# Substitutions in a nanobody against an HTH hxlR-type domain-containing protein

Target, an HTH hxlR-type domain-containing protein: MFVSECYAENVIVLLSKKWSLTVLAHLHEKKVLRFNELIRNIGIISPKSLSQRLKELISMGIVAKQQYNEIPPRVEYSLTESGKDLTTIFKDLEAWGKKWGKKSRT

Starting nanobody, numbered sequentially along the chain: EVQLLESGGGLVQPGGSLRLSCAASGFDIEYYIMSWVRQAPGKGPEWVSGIVGYSGSIYYADSVKGRFTISRDNSKNTLYLQMNSLRAEDTAVYYCARYDDTRDEDSRFYRGQGTLVTVSS

Backbone model:
Amino acid sequence: MFVSECYAENVIVLLSKKWSLTVLAHLHEKKVLRFNELIRNIGIISPKSLSQRLKELISMGIVAKQQYNEIPPRVEYSLTESGKDLTTIFKDLEAWGKKWGKKSRT
Amino acid sequence: EVQLLESGGGLVQPGGSLRLSCAASGFDIEYYIMSWVRQAPGKGPEWVSGIVGYSGSIYYADSVKGRFTISRDNSKNTLYLQMNSLRAEDTAVYYCARYDDTRDEDSRFYRGQGTLVTVSS
Repeated sequence: MFVSECYAENVIVLLSKKWSLTVLAHLHEKKVLRFNELIRNIGIISPKSLSQRLKELISMGIVAKQQYNEIPPRVEYSLTESGKDLTTIFKDLEAWGKKWGKKSRT
Repeated sequence: EVQLLESGGGLVQPGGSLRLSCAASGFDIEYYIMSWVRQAPGKGPEWVSGIVGYSGSIYYADSVKGRFTISRDNSKNTLYLQMNSLRAEDTAVYYCARYDDTRDEDSRFYRGQGTLVTVSS
């Protein structure tokens, strides 16, 4: 039986949802993206799914949304400091995969 | 296909009110930047107001703040502009618009045919 506190539980649940890691990977690679850029770059994500994942990632403090006072407004998404720290886990996972995993097959 | 149909324009006296509607089809306005743009005779287009659909943020041009109110009904896929305290300077064709901002040459701007608002005594 685990102790009553699990600091990673909520983020693990979020990251297990479809598109969560994909969104983070694109923001990690490109630094700053707009909503329609994420749609185009991922290709097969619906606007509804992307909107929901972004709301959840923002609520967890992993992604930041910035709206600039322009006409029309420019809205951009990026990783927070917390989100950048989180993505360092992907480097360890990739290293593990190079050592122990198999490459994807077609 | 993306379609935008504006309605509700007409002739009104200064100080009067009108409510514009925009029926959208082919997409859900909830997930796009939706705006009202107006063009007065002999002048360039002017952004009046908009909603960033996927965030709910609203903006207004300074020239209409406090007089115009943008709203939407996502269940009816309809955008609205309530125009109060109308002035002669508000006379223009008003367009409902969708803007797909991708920061490159593939950015898209869609609008309807517009609805004429004339403010004259």

All structures and binding outcomes here were computed rather than measured.

## I33→L, Y54→F and D101→S

The first variant combined I33→L, Y54→F and D101→S, and gave a large predicted loss. In the starting nanobody, I33 in CDR1 grazed target P73, Y54 in CDR2 rested against target F35 and V75, and D101 in CDR3 formed a salt bridge with target R34. Serine could not supply that charge, which was one plausible cause, but the variant could not be placed reliably on the target.

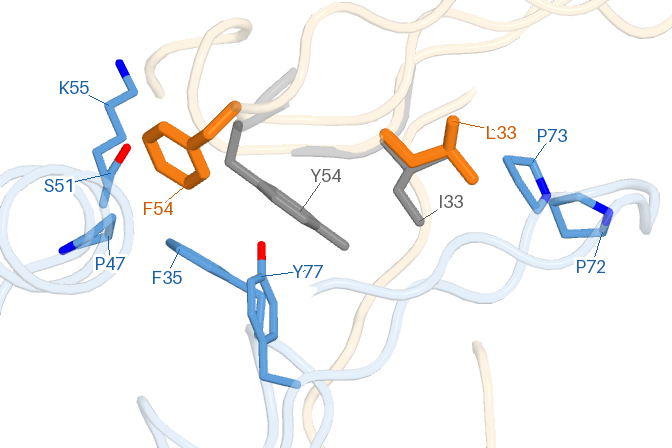
Y54→F and I33→L laid onto the parent's pose near target F35, S51 and P73, with old side chains gray, new ones orange and target residues blue. Only one of the repeated predictions is pictured each time, with dashes for its possible hydrogen bonds; the discussion ignores those that don't recur across predictions.

## Y31→M and S57→E

Together, Y31→M and S57→E were expected to reduce affinity. Y31 in CDR1 had lain against target P47, K48 and S51, while S57 in CDR2 hydrogen-bonded to target Q67. The new contacts were uncertain. Flexible methionine may have replaced the flat ring poorly, or glutamate may have been too long for the serine's site.

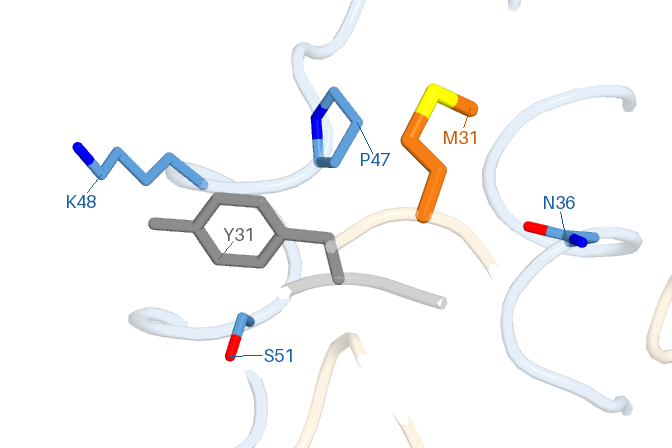
Y31→M beside target P47, K48 and S51.

## Y31→F and D101→E

Pairing Y31→F with D101→E produced a predicted loss. Both substitutions were chemically modest: one removed a hydroxyl from the ring beside target P47, K48 and S51, and the other lengthened the acid facing target R34 by one carbon. No dependable pose emerged, but keeping the ring and the charge was apparently not enough.

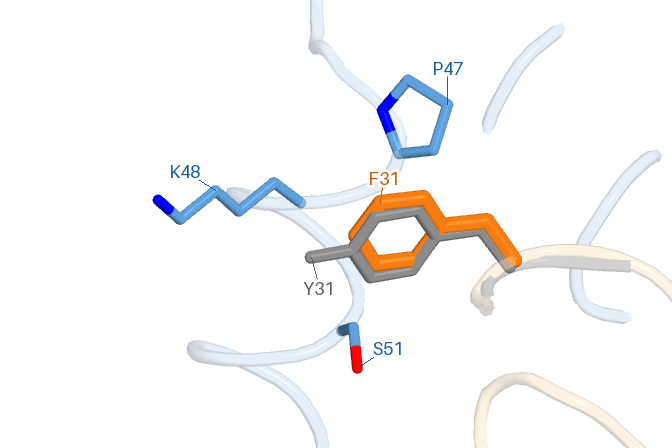
Y31→F with target P47, K48 and S51.

## S57→A, T102→S and R103→T

The variant carrying S57→A, T102→S and R103→T was expected to reduce affinity. In CDR3, T102 had contacted target N36, E37 and R40, while R103 formed a salt bridge with target E37 and a hydrogen bond to the backbone of target V32. Alanine also lacked the hydroxyl that S57 offered target Q67. With the new arrangement unresolved, the cost could not be assigned to one substitution.

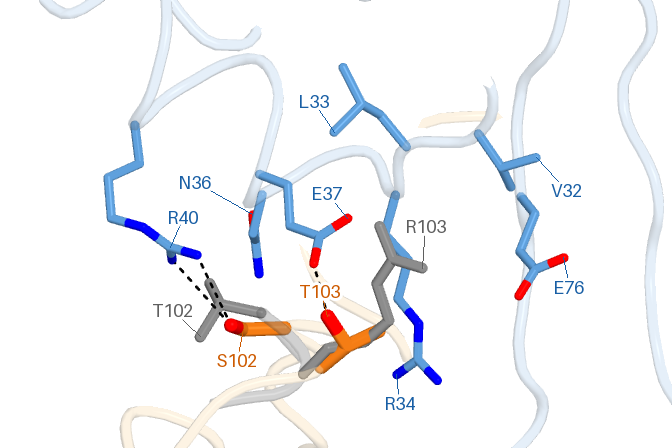
R103→T and T102→S near target V32, N36, E37 and R40.

## D101→I and T102→N

Introducing D101→I and T102→N led to a large predicted loss. Isoleucine put a hydrocarbon where aspartate had paired with target R34, and asparagine changed the shape presented to target N36, E37 and R40. The model settled on no clear pose, although losing the salt bridge was again a reasonable suspect.

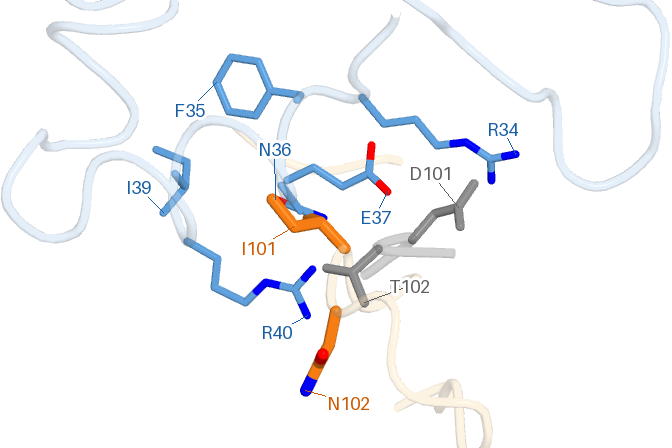
D101→I and T102→N laid onto the parent's pose beside target R34, N36, E37 and R40.

## S57→G, Y59→E and D106→E

With S57→G, Y59→E and D106→E, the result was a predicted loss. Y59 in CDR2 had covered target I71 and P73, S57 had bonded to target Q67, and D106 in CDR3 had only brushed target R40. A carboxylate would probably suit the nonpolar target loop less well than a ring, though the variant's placement was too uncertain to confirm this.

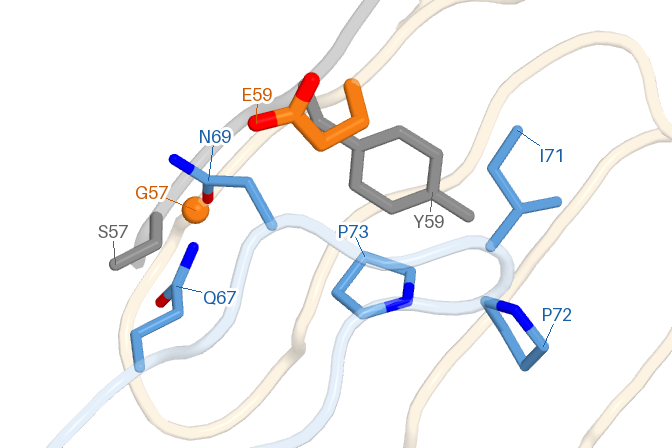
Y59→E and S57→G by target Q67, I71, P72 and P73.

## Y32→F, D100→E and D101→T

The combination of Y32→F, D100→E and D101→T was expected to reduce affinity sharply. Y32 in CDR1 had made glancing contact with target N36 and P47, as had D100 in CDR3 with target N36. D101 had the more substantial interaction, its salt bridge to target R34, so its replacement seemed the likeliest cause. There was no trustworthy pose to check this against.

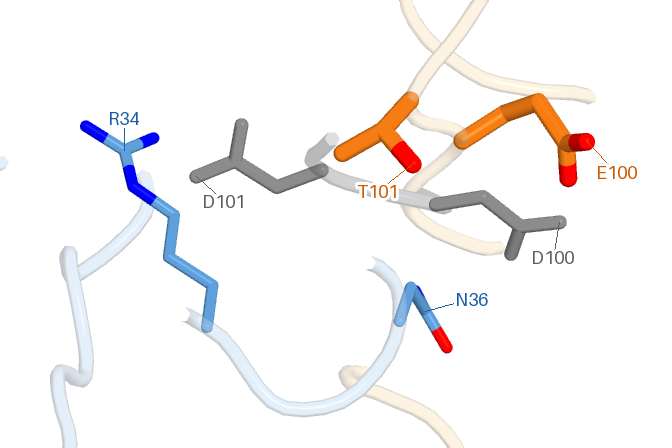
D101→T and D100→E laid onto the parent's pose near target R34 and N36.

## Y31→E

On its own, Y31→E caused a large predicted loss. The tyrosine had offered a broad surface to target P47, K48 and S51. Glutamate might in principle have paired with the lysine, but no convincing complex was found. This patch appeared to value packing more than an opposite charge.

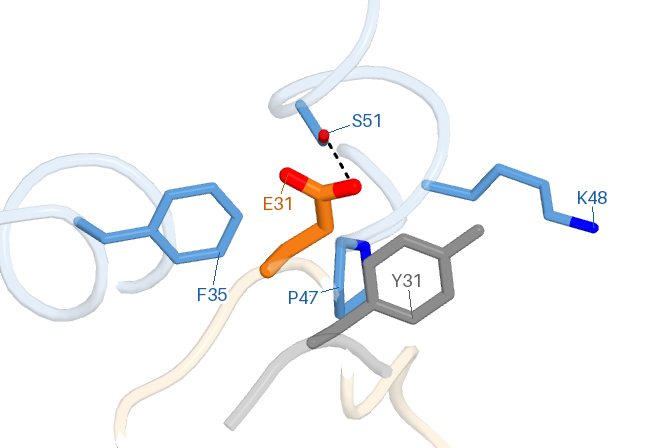
Y31→E near target P47, K48 and S51.

## D101→W

The single substitution D101→W was expected to reduce affinity greatly. It exchanged the small acid paired with target R34 for a bulky, neutral indole, whose contacts could not be established. This isolated position 101 as sensitive, although lost charge and added bulk both remained possible explanations.

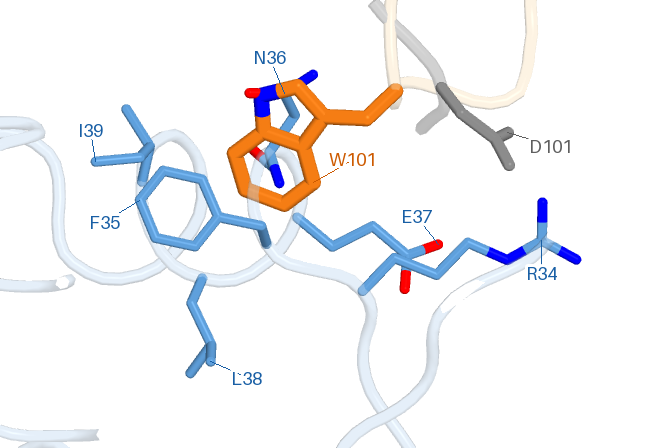
D101→W laid onto the parent's pose among target R34, F35, N36 and E37.

## Y31→D, S55→Q and S57→Q

Making Y31→D, S55→Q and S57→Q together brought a large predicted loss. In CDR2, S55 had skimmed target K65 and Q67, and S57 had hydrogen-bonded to the latter. Where the longer glutamines would sit was unclear. Aspartate at binder position 31 echoed the earlier glutamate, suggesting that removing the ring from target P47, K48 and S51 contributed.

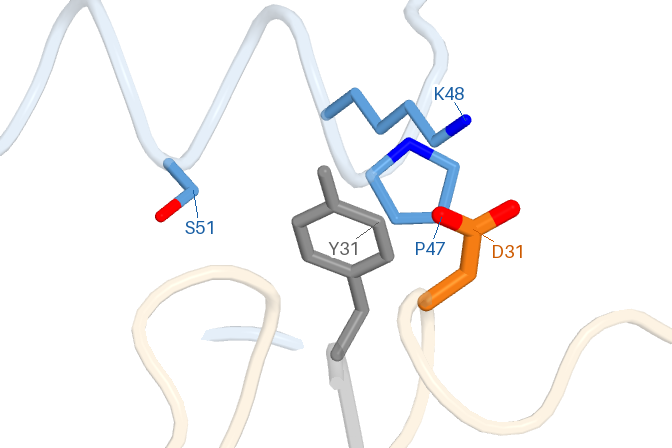
Y31→D alongside target P47, K48 and S51.

## R103→Y

R103→Y alone gave a predicted loss. Arginine had engaged target E37 and the backbone of target V32, despite lying near the like charge of target R34. Tyrosine could not keep the salt bridge, and its rigid ring may have fitted poorly without offering anything in return. Its actual placement remained uncertain.

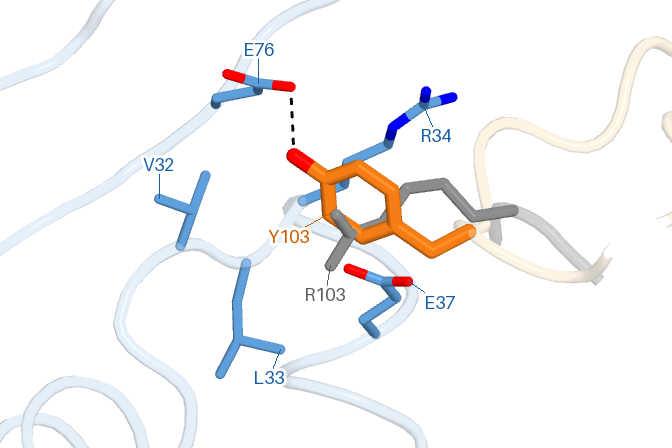
R103→Y near target V32, R34 and E37.

## V52→I and T102→S

Together, V52→I and T102→S were expected to enhance affinity, and this variant became the parent sequence. In CDR2, valine had contacted target P73, whereas the larger isoleucine also reached target Q67 and V75. S102 traded threonine's packing against target N36, E37 and R40 for a hydrogen bond to that arginine. Elsewhere, binder Y32 settled against target P47, and binder D100 against target N36. Fuller nonpolar packing and the new bond could each have helped.

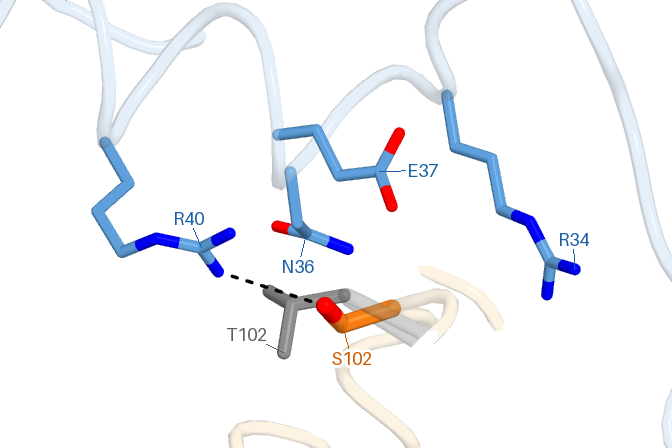
T102→S with target N36, E37 and R40.

## Y54→W and S102→D

Adding Y54→W and S102→D to the new parent sequence produced a predicted loss. Y54 had sat against target F35 and V75, and S102 had bonded to target R40. Although aspartate could complement an arginine, the variant had no well-defined pose. Tryptophan may have been too large, or the acid may have been repelled by nearby target E37.

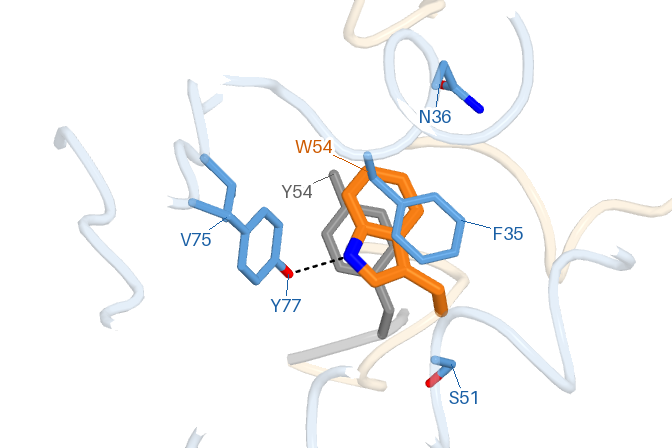
Y54→W beside target F35, S51, V75 and Y77.

## S55→D, S102→Y and R103→G

The combination of S55→D, S102→Y and R103→G gave a predicted gain and was carried forward as the parent sequence. D55 kept serine's contact with target K65 and added a salt bridge to it. Y102 lay against target N36 and R40 in place of the serine hydrogen bond. G103 gave up the bonds to target V32 and E37 and merely grazed target R34, but it also removed a positive charge from beside that arginine.

Binder Y54 gained a backbone hydrogen bond with target S51 while leaving target V75, and binder D100 lost its packing against target N36. Arginine at binder position 103 was therefore dispensable here, perhaps because the new contacts and reduced repulsion compensated.

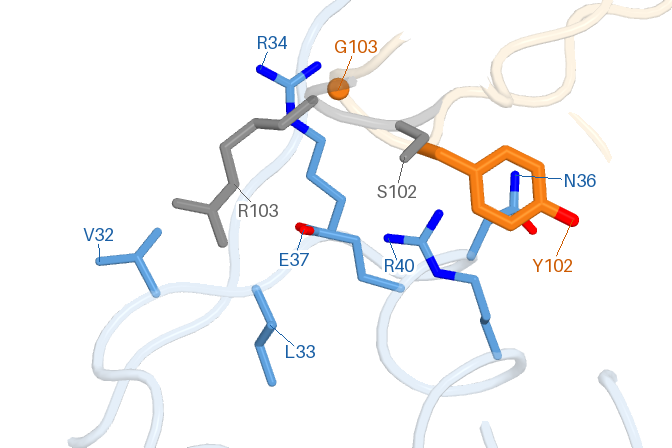
S102→Y and R103→G near target R34, N36, E37 and R40.

## D55→I

The single substitution D55→I was expected to enhance affinity, and it entered the parent sequence. Isoleucine surrendered the salt bridge to target K65 but stayed against that residue and also reached target V75. Lysine has a long hydrocarbon stem, and exposed salt bridges often contribute little because both charges must shed water. Nonpolar packing thus seemed more useful here than charge pairing.

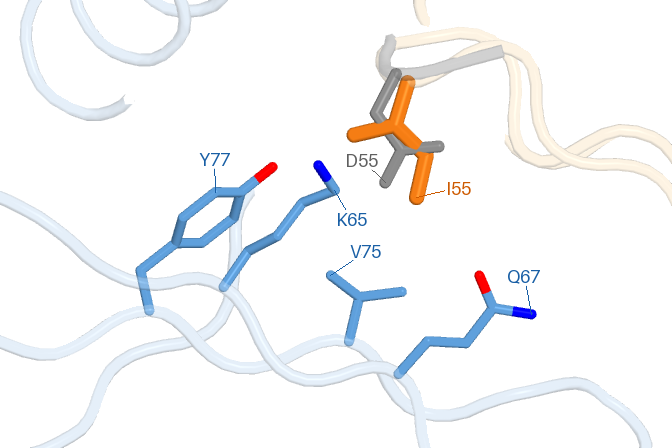
D55→I with target K65, Q67, V75 and Y77.

## Y32→V and Y54→I

Pairing Y32→V with Y54→I resulted in a large predicted loss. Y32 had lightly touched target P47, whereas valine found no consistent partner. I54 lay against target S51 and K55, without the tyrosine's contact with target F35 or the backbone hydrogen bond.

The effects spread: binder W47, I55 and Y59 lost contact with target P72, V75 and P73, respectively, although binder S57 gained a hydrogen bond to target K65. This suggested that Y54 helped seat the surrounding surface, though the two substitutions were not separated.

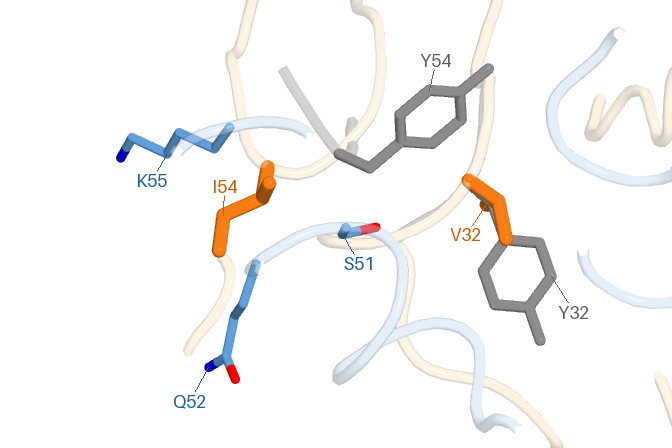
Y54→I and Y32→V, with the parent laid onto the variant's pose, near target S51, Q52 and K55.

## Y32→F

By itself, Y32→F left predicted affinity essentially unchanged, and the parent sequence was retained. Both rings made only marginal contact with target P47, so the hydroxyl appeared to contribute little. In hindsight, this pointed toward the CDR3 substitutions as the problem in the earlier variant containing Y32→F.

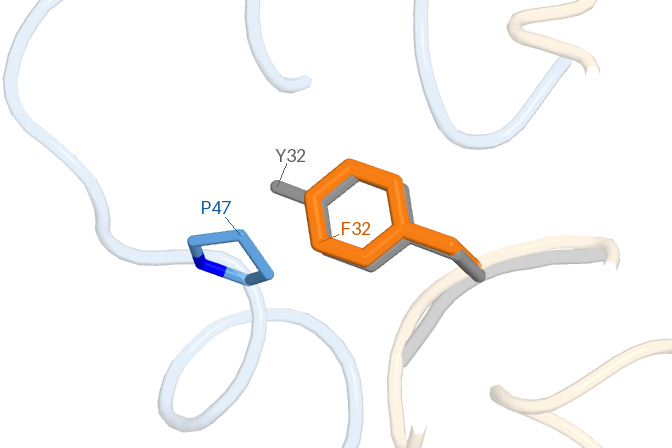
Y32→F next to target P47.

## Y54→R

Y54→R alone was expected to reduce affinity substantially. Tyrosine had rested on target F35 and made a backbone hydrogen bond with target S51, while the arginine variant could not be positioned with confidence. Losing the ring was a plausible cause, possibly compounded by positive charge near target K48 and K55.

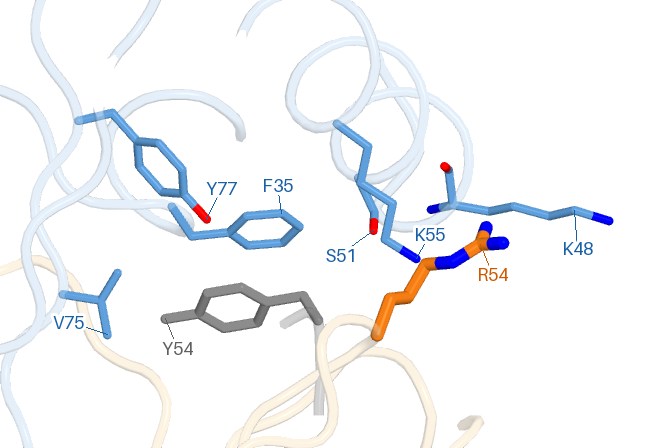
Y54→R laid onto the parent's pose near target F35, K48, S51 and K55.

## The resulting design and the target's preferences

The best design overall was the variant that introduced D55→I. Relative to the starting nanobody, it carried V52→I, S55→I, T102→Y and R103→G, and showed a large predicted gain, with moderate confidence in its modelled interface.

Final nanobody: EVQLLESGGGLVQPGGSLRLSCAASGFDIEYYIMSWVRQAPGKGPEWVSGIIGYIGSIYYADSVKGRFTISRDNSKNTLYLQMNSLRAEDTAVYYCARYDDYGDEDSRFYRGQGTLVTVSS

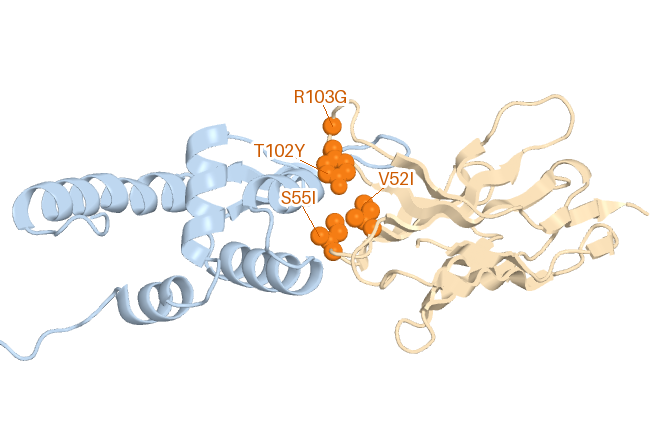
The whole final complex, with the target pale blue, the binder pale orange and side chains that differ from the start as orange spheres.

The predictions favored aromatic and branched nonpolar side chains over much of the interface. Binder W47 in the framework, Y59 and Y99 covered the target loop from I71 to P73. Isoleucines at binder positions 52 and 55 shared target V75 and reached target P73 and K65, respectively. Tyrosine remained the preferred residue at binder position 31, against target P47, K48 and S51, and at position 54, against target F35.

In CDR3, the predictions favored acids facing the target's arginines: binder D101 paired with target R34, and binder D104 and D106 with target R40. Tyrosine at binder position 102 and glycine at 103 suited this region, though they were supported only as part of a combination.

The clearest things to avoid, each predicted from a single substitution, were glutamate at binder position 31, arginine at 54, tryptophan at 101 and, less severely, tyrosine at 103. More broadly, every variant that replaced Y31, Y54 or D101 gave a predicted loss, so the predictions favored keeping those residues while extending nonpolar contact from CDR2.